# Antibody variants against a PPOX class enzyme

The target was a PPOX class probable FMN-dependent enzyme of the DR_2398 family.

Target sequence: MHIDPDHLVTDANALQALYGSPGEASLKKEVDHVHPHYRAFIEASPFAMLATCGPDGLDASPRGDPAGLVVVEDEKTLLLPDRRGNNRVDSLLNVLADPRVALLFLVPGVGETLRVNGTARISVDPALLARFAVDDKLPRSVLIVDVQTVYFQCSRALLRSRLWDPATQVPRSALPSVGRILSDLTAGTFDGVTYDRDLPARVAGTLY

Starting antibody Fv, numbered sequentially along each chain: VH: QVQLQESGPGLVKPSQTLSLTCSFSGFSLSTRGYGVGWIRQPSGKGLEWLAYILWDDSKSYNPSLKSRLTISKDTSKNQVSLKITSVTAADTAVYFCARLSGTYFDYWGQGTLVTVSS VL: DIQMTQSTSSLSASVGDRVTITCRASQRIDGALAWYQQKPGKAVKLLIYYASTLQSGVPSRFSGSGSGTDYTLTISSLQQEDFATYFCQQTLGITTTFGQGTKLEIK

The two are predicted to dock like this:
Amino acid sequence: MHIDPDHLVTDANALQALYGSPGEASLKKEVDHVHPHYRAFIEASPFAMLATCGPDGLDASPRGDPAGLVVVEDEKTLLLPDRRGNNRVDSLLNVLADPRVALLFLVPGVGETLRVNGTARISVDPALLARFAVDDKLPRSVLIVDVQTVYFQCSRALLRSRLWDPATQVPRSALPSVGRILSDLTAGTFDGVTYDRDLPARVAGTLY
Amino acid sequence: QVQLQESGPGLVKPSQTLSLTCSFSGFSLSTRGYGVGWIRQPSGKGLEWLAYILWDDSKSYNPSLKSRLTISKDTSKNQVSLKITSVTAADTAVYFCARLSGTYFDYWGQGTLVTVSS
Amino acid sequence: DIQMTQSTSSLSASVGDRVTITCRASQRIDGALAWYQQKPGKAVKLLIYYASTLQSGVPSRFSGSGSGTDYTLTISSLQQEDFATYFCQQTLGITTTFGQGTKLEIK
């Protein structure tokens, strides 16, 4: 792809001229704390995307539990469990290097999303671990998020994507299996057939 | 320097309540970070976890013994207590207390022998 | 609940030997495991936590490895003071459990 430098937007004045000023409602919905109405969105969310940044760049990863995934400890503090898995180590290494984090909360059936920006610390305090036990299993650690900004986002992206519409669901067979992907990426040295065969039992046994 | 010391009755008659105390120093349960647990070992046998109590007063019990166990703390005295009701000969063991950090027991007491005998 | 099995109850070895002690969980615990040493007349010592992290003050001849359900404690060159019983513990559950123990006897 050829990128023409004359058509790149390279400064804030040019960008602002293109878009104009933010609307009053857009500015007023951003706050520096977890308002009780925003707490309701967080507590209803079984799923959040965690964004981190580190020396290798940005990372985004999913987090999910039964309802109550993220606990609002107070208006400036969120608690998020970090459970066993493979990608969360990269996110935690990022937090150690640069504590800035962002969370994007999704509530199934709800078009609006909630965004939180803040900083995080990683705790293994046994009392924090115990608060997040699911099926008698403890998380490996708990992220303590100091809230800096909270902001809801309108429903347009979810409405356009029809994200909660069952008619948009894709059968898993329409996409390559994880075992096939891994086999192809390793030129066949990874045993993708065995991986796929064993995956359901492994996922069910390691869910928490 | 973290230290824990168990104290108990030595001899208890069947059907009575066994009361144990763990006195500790070098850390506190009045602030965040730790818990104290109880583990027992019958003669010639393995370790059996009984219970732990955390700094926020939350508690966990071995499910097979839960109906007979009560754990509590006195934060001002740096003590944790365990009671086991309706004891039998099966409760004869060395009883240890240990500090819980994260999910593992990093410092242990020397243990105290409790014998259940008529 | 999660059961921990140490299949070998007693093991004999000589000073200088490489010794391995195994521990198996009844379900995947994916590294949520600690190892302990118990010597007669002494307090139990934590050796290893999170399957492979050595506790401060523990000699470097001790190491831990494993994943999923299968874990190993290794002593790379056995010393006289390593005569002891070794226990594994699953640390995944809020209701924790220990293995039965492996007694290491030095010839």
């Amino acid at each position: 792809m050829h990128i023409d430098p004359d058509h790149l937007v390279t400064d804030a004045n040019a960008l602002q001229a293109l878009y104009g000023s933010p609307g009053e409602a857009s500015l007023k919905k951003e706050v520096d704390h977890v308002h009780p109405h925003y707490r309701a969105f967080i507590e209803a969310s079984p799923f959040a995307m965690l964004a981190t940044c580190g020396p290798d760049g940005l990372d985004a990863s999913p987090r999910g539990d039964p309802a109550g995934l993220v606990v609002v400890e107070d208006e400036k503090t969120l608690l998020l469990p970090d459970r066993r898995g493979n990608n969360r180590v990269d996110s935690l290494l990022n937090v150690l290097a640069d504590p800035r984090v962002a969370l994007l909360f999704l509530v199934p059936g709800v078009g609006e999303t909630l965004r939180v920006n803040g900083t995080a610390r990683i705790s293994v305090d046994p009392a924090l671990l115990a608060r997040f036990a699911v099926d008698d299993k403890l998380p490996r650690s708990v992220l303590i998020v100091d809230v800096q900004t909270v902001y809801f986002q309108c429903s347009r992206a979810l409405l356009r994507s029809r994200l909660w519409d069952p008619a948009t669901q894709v059968p898993r067979s329409a996409l390559p299996s994880v075992g096939r992907i891994l086999s192809d990426l390793t030129a066949g040295t990874f045993d993708g057939v065995t991986y796929d065969r064993d995956l359901p039992a492994r996922v069910a046994g390691t869910l928490y | 320097q973290v230290q824990l010391q168990e104290s108990g009755p030595g001899l208890v008659k069947p059907s009575q309540t066994l009361s144990l105390t763990c006195s500790f120093s070098g850390f506190s349960l009045s602030t965040r970070g730790y818990g104290v647990g109880w583990i027992r070992q019958p003669s010639g046998k393995g370790l059996e976890w009984l219970a732990y109590i955390l700094w926020d007063d939350s508690k966990s019990y071995n499910p097979s013994l839960k109906s007979r166990l009560t754990i509590s703390k006195d934060t001002s005295k740096n003590q944790v207590s365990l009671k086991i009701t309706s004891v039998t000969a099966a409760d004869t063991a060395v009883y240890f207390c240990a500090r819980l950090s994260g999910t593992y027991f990093d410092y242990w007491g020397q243990g105290t022998l409790v014998t259940v005998s008529s | 609940d999660i059961q921990m099995t140490q299949s070998t109850s007693s093991l004999s070895a000589s000073v200088g030997d490489r010794v391995t002690i195994t521990c198996r969980a009844s379900q995947r615990i994916d590294g949520a495991l600690a190892w302990y040493q118990q010597k007669p007349g002494k307090a139990v010592k934590l050796l290893i936590y999170y399957a492979s992290t050595l506790q401060s003050g523990v000699p470097s001849r001790f190491s831990g490895s494993g994943s999923g359900t299968d874990y190993t404690l290794t002593i790379s060159s056995l010393q006289q003071e390593d005569f002891a019983t070794y226990f594994c513990q699953q640390t995944l559950g809020i209701t924790t459990t220990f293995g039965q123990g492996t007694k290491l006897e030095i010839k």

All structures and binding outcomes here were computational estimates, and none was measured.

## The CDR-H3 and CDR-L3 loops and their neighbors

The first design carried heavy-chain G102P and scored far below the starting antibody, which remained the parent. This CDR-H3 glycine had grazed target V124, P126 and L129, whereas the proline variant could not be placed reliably on the target. Proline adds a ring and restricts the backbone, so it may have crowded the site or bent the loop.

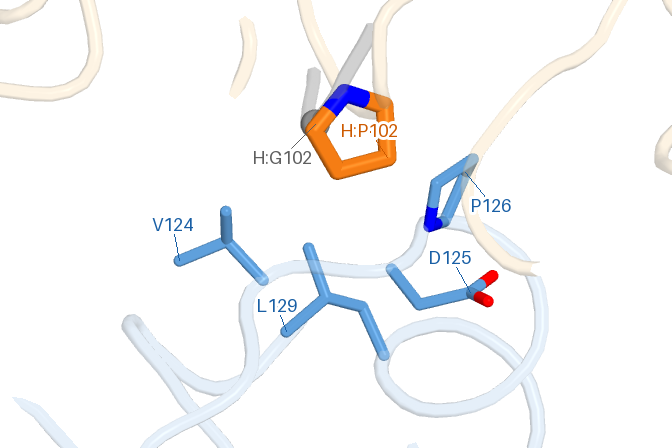
Heavy-chain G102P is overlaid on the parent's pose near target V124, D125, P126 and L129, with the old side chain gray, the new one orange and target residues blue. Dashes in these pictures mark polar contacts in a single prediction; a bond that most other predictions lack is treated as absent in the text.

Light-chain G31Y+T91L was computed to be highly unfavorable and was dropped. In the parent, light-chain G31 had made slight contact with target R140, and light-chain T91 with target L138. The variant had no dependable pose. Both mutations added bulk where there may have been little room, but their effects could not be separated.

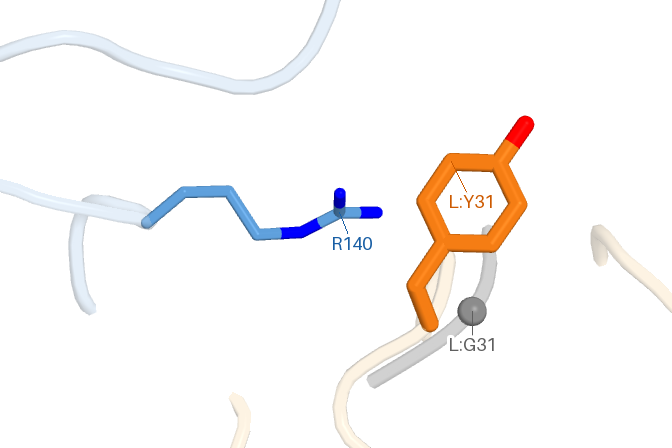
Light-chain G31Y is shown on the parent's pose beside target R140.

With light-chain G93S, predicted binding was stronger, and this design became the parent. The CDR-L3 glycine had only brushed target D136 and L138, while serine formed a hydrogen bond to the D136 backbone. Meanwhile, light-chain I94 lost its packing against target A130, and light-chain T95 its hydrogen bond to D136. The new bond, or a less flexible loop once glycine was replaced, presumably outweighed those losses.

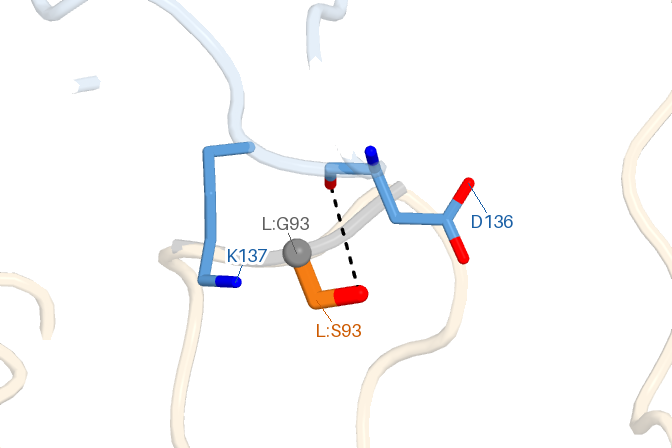
Light-chain G93S is shown with target D136 and K137.

Light-chain T95Y scored about level with the parent and was not retained. Threonine now had no consistent contact with the target, and tyrosine reached far enough to rest against target D136. An aromatic ring may gain little from lying against a small, charged residue.

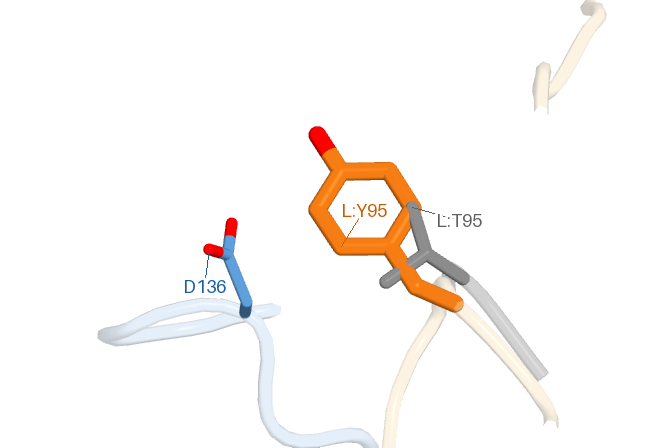
Light-chain T95Y is shown next to target D136.

The design with light-chain D30G+I94R was far inferior by the score, so the parent stayed. Light-chain D30 had packed against target R84, formed a salt bridge with it and made a backbone hydrogen bond to target R140. Light-chain I94 had lain against target D136 and L138, pairing its backbone with that of D136. No credible complex emerged for the variant. Losing the charge pair or replacing a nonpolar packing residue with arginine could each have been responsible.

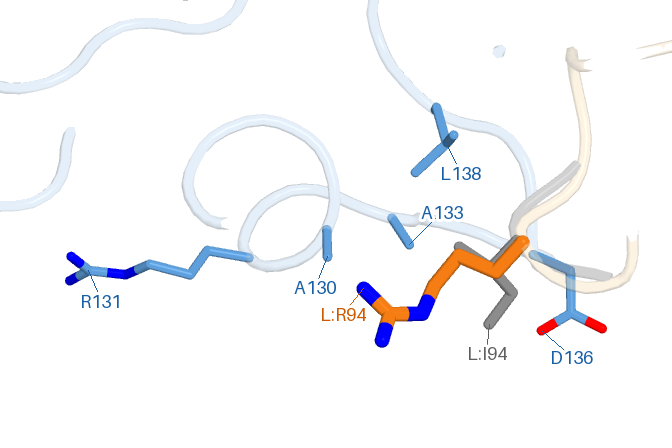
Light-chain I94R is overlaid on the parent's pose among target A130, R131, A133, D136 and L138.

Heavy-chain G102A scored above the parent and was carried forward alongside light-chain G93S. Where glycine had only skimmed target V124, P126 and L129, alanine packed against V124. Read together with the proline result, this suggested room for a methyl group against the nonpolar valine, but little tolerance for a ring that constrained the backbone.

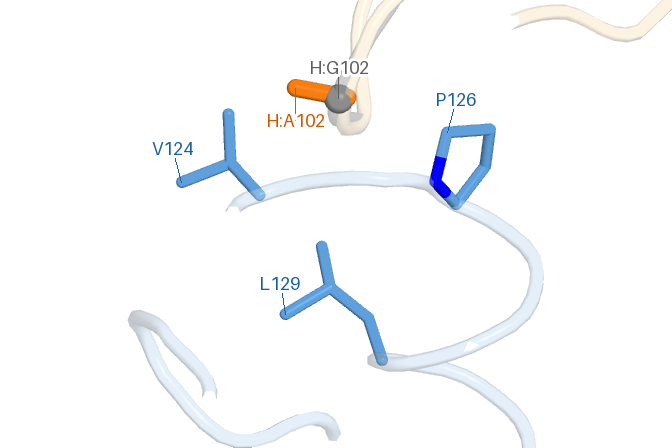
Heavy-chain G102A is shown with target V124, P126 and L129.

Light-chain T95Y was tried again on this new parent and left predicted binding essentially unchanged. As before, tyrosine lay against target D136 where threonine had held no lasting contact. The added contact brought no evident benefit, and the mutation was set aside.

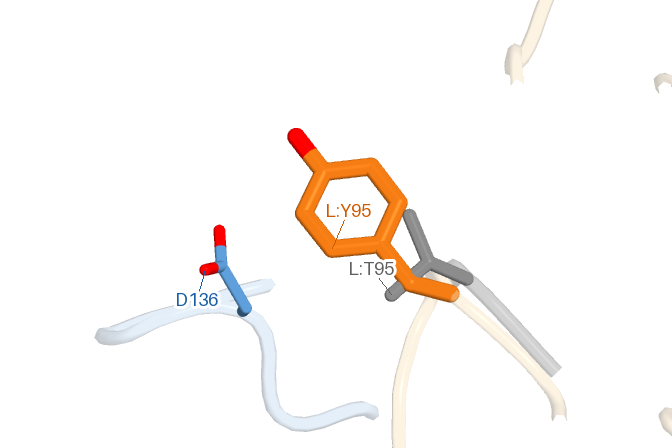
Light-chain T95Y is drawn beside target D136.

Light-chain S93Y was computed to be roughly neutral, so serine stayed. Tyrosine exchanged the hydrogen bond to the target D136 backbone for packing against D136 and K137. Light-chain I94 gained contact with target A133, and light-chain T95 gained hydrogen bonding to D136. However, heavy-chain D56 left target A127, and light-chain R28 lost its backbone hydrogen bond to target R84. The changes apparently balanced, suggesting that serine's bond was not the only way to hold this loop.

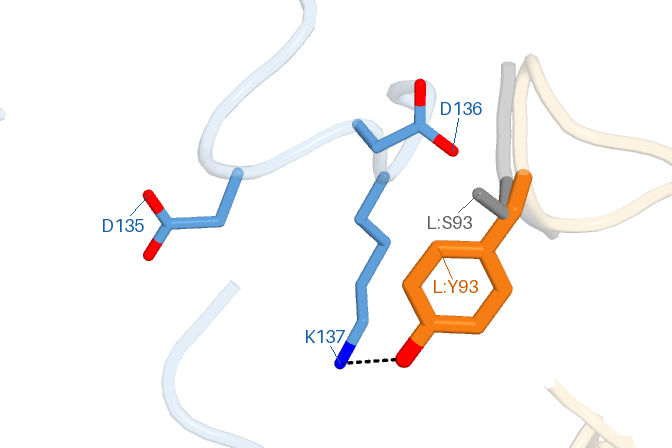
Light-chain S93Y is shown with target D135, D136 and K137.

## Around target P126, L138 and R84

Predicted binding was much weaker with heavy-chain L54M + light-chain T91F, and neither was kept. Heavy-chain L54 had packed against target P126 and A127, while light-chain T91 had just reached target L138. The variant's placement was too uncertain to interpret. Both designs that enlarged light-chain T91 had fared poorly, hinting at limited space, although each carried another mutation that could have explained the result.

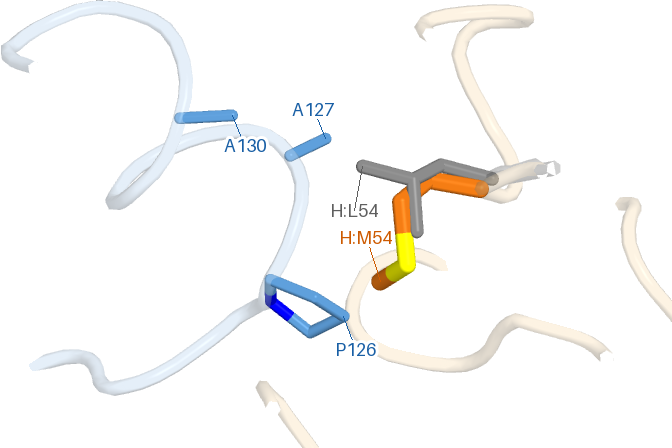
Heavy-chain L54M is laid onto the parent's pose near target P126, A127 and A130.

Light-chain D30W scored far below the parent and was discarded. Aspartate had paired its negative charge with target R84 and made a backbone hydrogen bond to target R140; with tryptophan, no reliable pose was found. This single mutation showed that the position mattered to the prediction, though the cause could have been the lost salt bridge, the bulky indole ring or both.

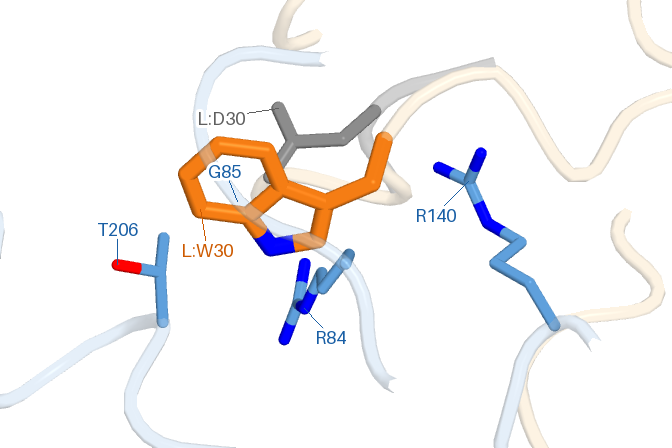
Light-chain D30W is overlaid on the parent's pose with target R84, G85, R140 and T206.

Heavy-chain T103Y + light-chain R28H was inferior by the score, leaving the parent in place. Heavy-chain T103 had lightly touched target L129 and L138, whereas tyrosine packed against both and against P126, also hydrogen bonding to the P126 backbone. Light-chain H28 preserved arginine's backbone bond to target R84 and its packing against T206, and light-chain Q27 gained a hydrogen bond to target K137. These richer contacts did not explain the decline.

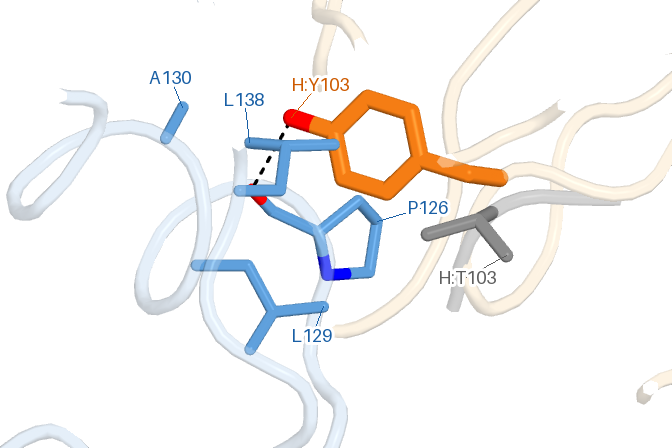
Heavy-chain T103Y is shown among target P126, L129, A130 and L138.

Light-chain R28Y+L92Y was computed to be strongly unfavorable and was not adopted. Light-chain Y28 still touched target T206, and it packed against and hydrogen bonded to target R84 in place of the earlier backbone bond. Light-chain Y92 retained leucine's contact with target K137 and backbone pairing with L138, but left R84 and instead packed against target Y208, bonding to its backbone. Light-chain D30 gained a salt bridge with target R140. Disturbed packing around R84 was a possible cause, though neither mutation was tested alone.

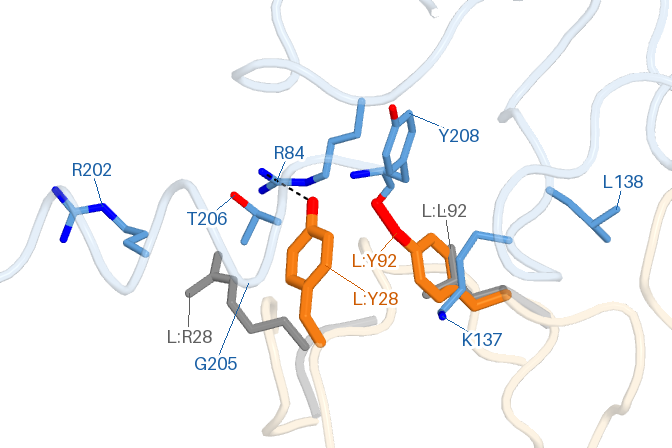
Light-chain R28Y+L92Y is shown with target R84, K137, L138, T206 and Y208, among others.

## The target helix and the loop at D136

Heavy-chain S60Y + light-chain T95Y was superior by the score and became the parent. Neither original residue had held a steady contact. Heavy-chain Y60, in CDR-H2, now packed against A130 on the target helix, and light-chain Y95 against target D136. Because T95Y alone had been neutral on the same parent, the gain probably depended on Y60 covering the small nonpolar alanine, either independently or in cooperation with Y95.

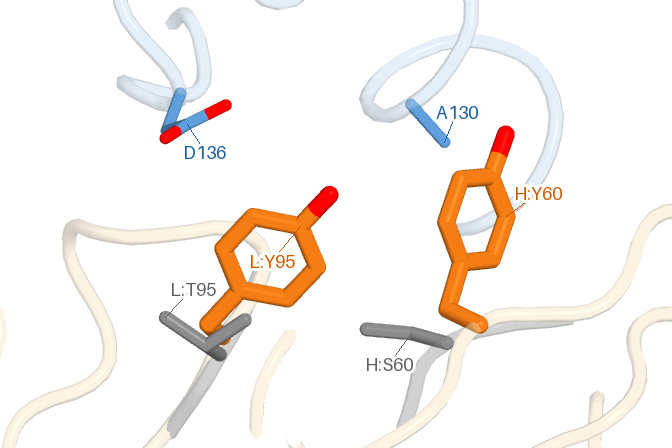
Heavy-chain S60Y and light-chain T95Y are shown with target A130 and D136.

Heavy-chain G35I made predicted binding much weaker, and glycine was retained. This CDR-H1 residue had made only glancing contact with target P126, and the isoleucine variant gave no trustworthy pose. Its branched side chain may have crowded the helix or neighboring antibody loops, since sparse target contact need not mean empty space.

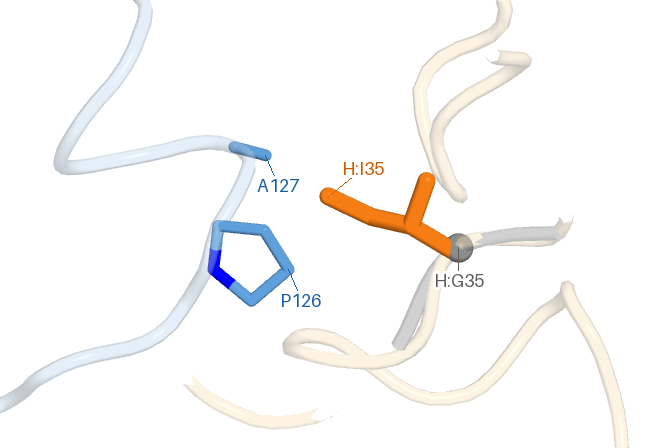
Heavy-chain G35I is placed on the parent's pose near target P126 and A127.

The light-chain L92W design scored far below the parent and was dropped. Like leucine, tryptophan packed against target R84 and K137 and paired its backbone with L138, but light-chain R28 lost its backbone hydrogen bond to R84. That modest change did not fully explain so large a decline. Together with the earlier design containing L92Y, it suggested that aromatic bulk fitted poorly here.

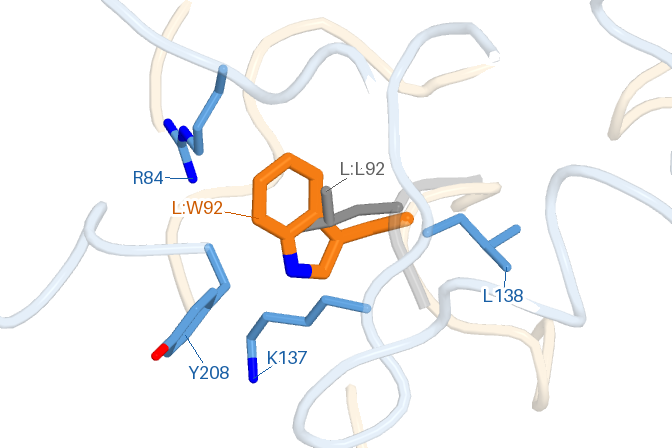
Light-chain L92W is shown with target R84, K137, L138 and Y208.

Heavy-chain Y34L+L100F was computed to be unfavorable, and the parent was unchanged. Heavy-chain Y34 had brushed target P126, a contact that leucine did not maintain. Heavy-chain F100 packed against P126 as L100 had, while heavy-chain D56 lost contact with target A127. Redistributing bulk may have shifted the fit around the helix, but neither mutation could be singled out.

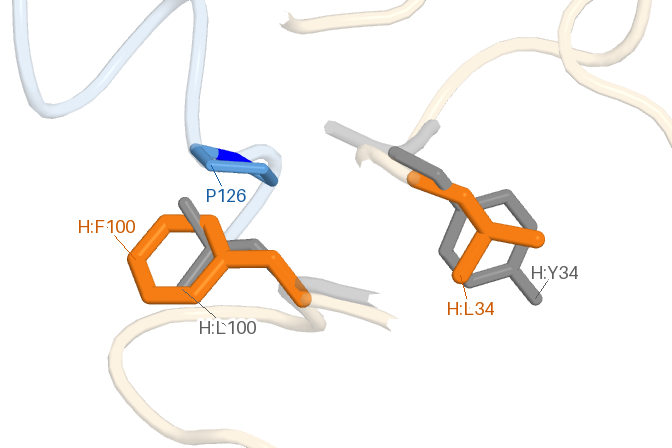
Heavy-chain Y34L+L100F is shown around target P126.

Heavy-chain G33Q scored on a par with the parent and was not carried forward. Glycine's backbone hydrogen bond to target D125 gave way to faint contact with D125 and P126, and heavy-chain L100 no longer packed against P126. The contacts did not explain why the score held, but neither lost interaction appeared essential.

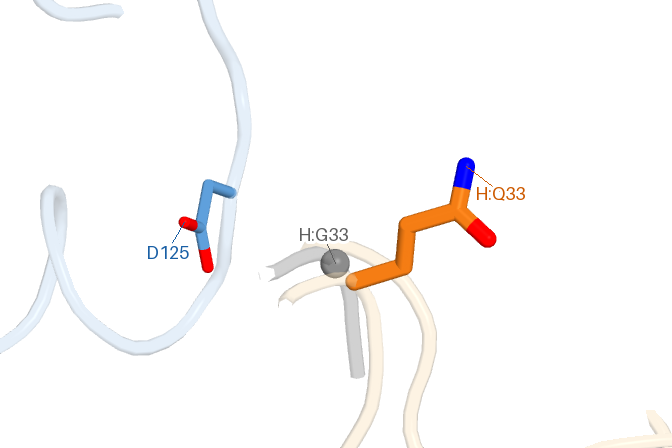
Heavy-chain G33Q is shown beside target D125.

## The whole interface

The best design combined heavy-chain S60Y+G102A with light-chain G93S+T95Y. Its predicted binding was far stronger than that of the starting antibody, and its interface was modelled with confidence.

Its sequence was: VH: QVQLQESGPGLVKPSQTLSLTCSFSGFSLSTRGYGVGWIRQPSGKGLEWLAYILWDDSKYYNPSLKSRLTISKDTSKNQVSLKITSVTAADTAVYFCARLSATYFDYWGQGTLVTVSS VL: DIQMTQSTSSLSASVGDRVTITCRASQRIDGALAWYQQKPGKAVKLLIYYASTLQSGVPSRFSGSGSGTDYTLTISSLQQEDFATYFCQQTLSIYTTFGQGTKLEIK

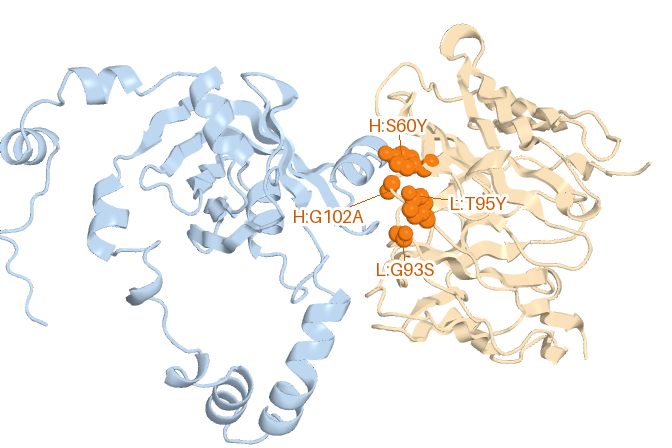
The whole final complex is shown with the target pale blue, the antibody pale orange and side chains that differ from the start as orange spheres.

Around target R84, the predictions favored an acidic side chain at light-chain position 30 and a medium-sized aliphatic one at position 92, with light-chain R28 adding a backbone hydrogen bond. Along the target loop from D136 to L138, light-chain L92 and I94 supplied both packing and backbone pairing. Serine scored above glycine at light-chain position 93, and tyrosine did about as well as serine. Tyrosine at light-chain position 95 was neutral on its own.

From target V124 to A130, the predictions favored largely nonpolar contact: a small alanine at heavy-chain position 102 and, in the company of light-chain Y95, a tyrosine at heavy-chain position 60. Heavy-chain L54, W55, D56 and L100 lined the same stretch, with W55 hydrogen bonding to target D125, although none was varied alone.

The predictions argued against proline at heavy-chain position 102, isoleucine at heavy-chain position 35 and tryptophan at light-chain positions 30 and 92. Less certainly, because they appeared only in pairs, they also disfavored larger residues at light-chain positions 31 and 91 and arginine at light-chain position 94. Extra contacts alone were a poor guide, and the favored designs made modest additions while preserving the arrangement around target R84 and L138.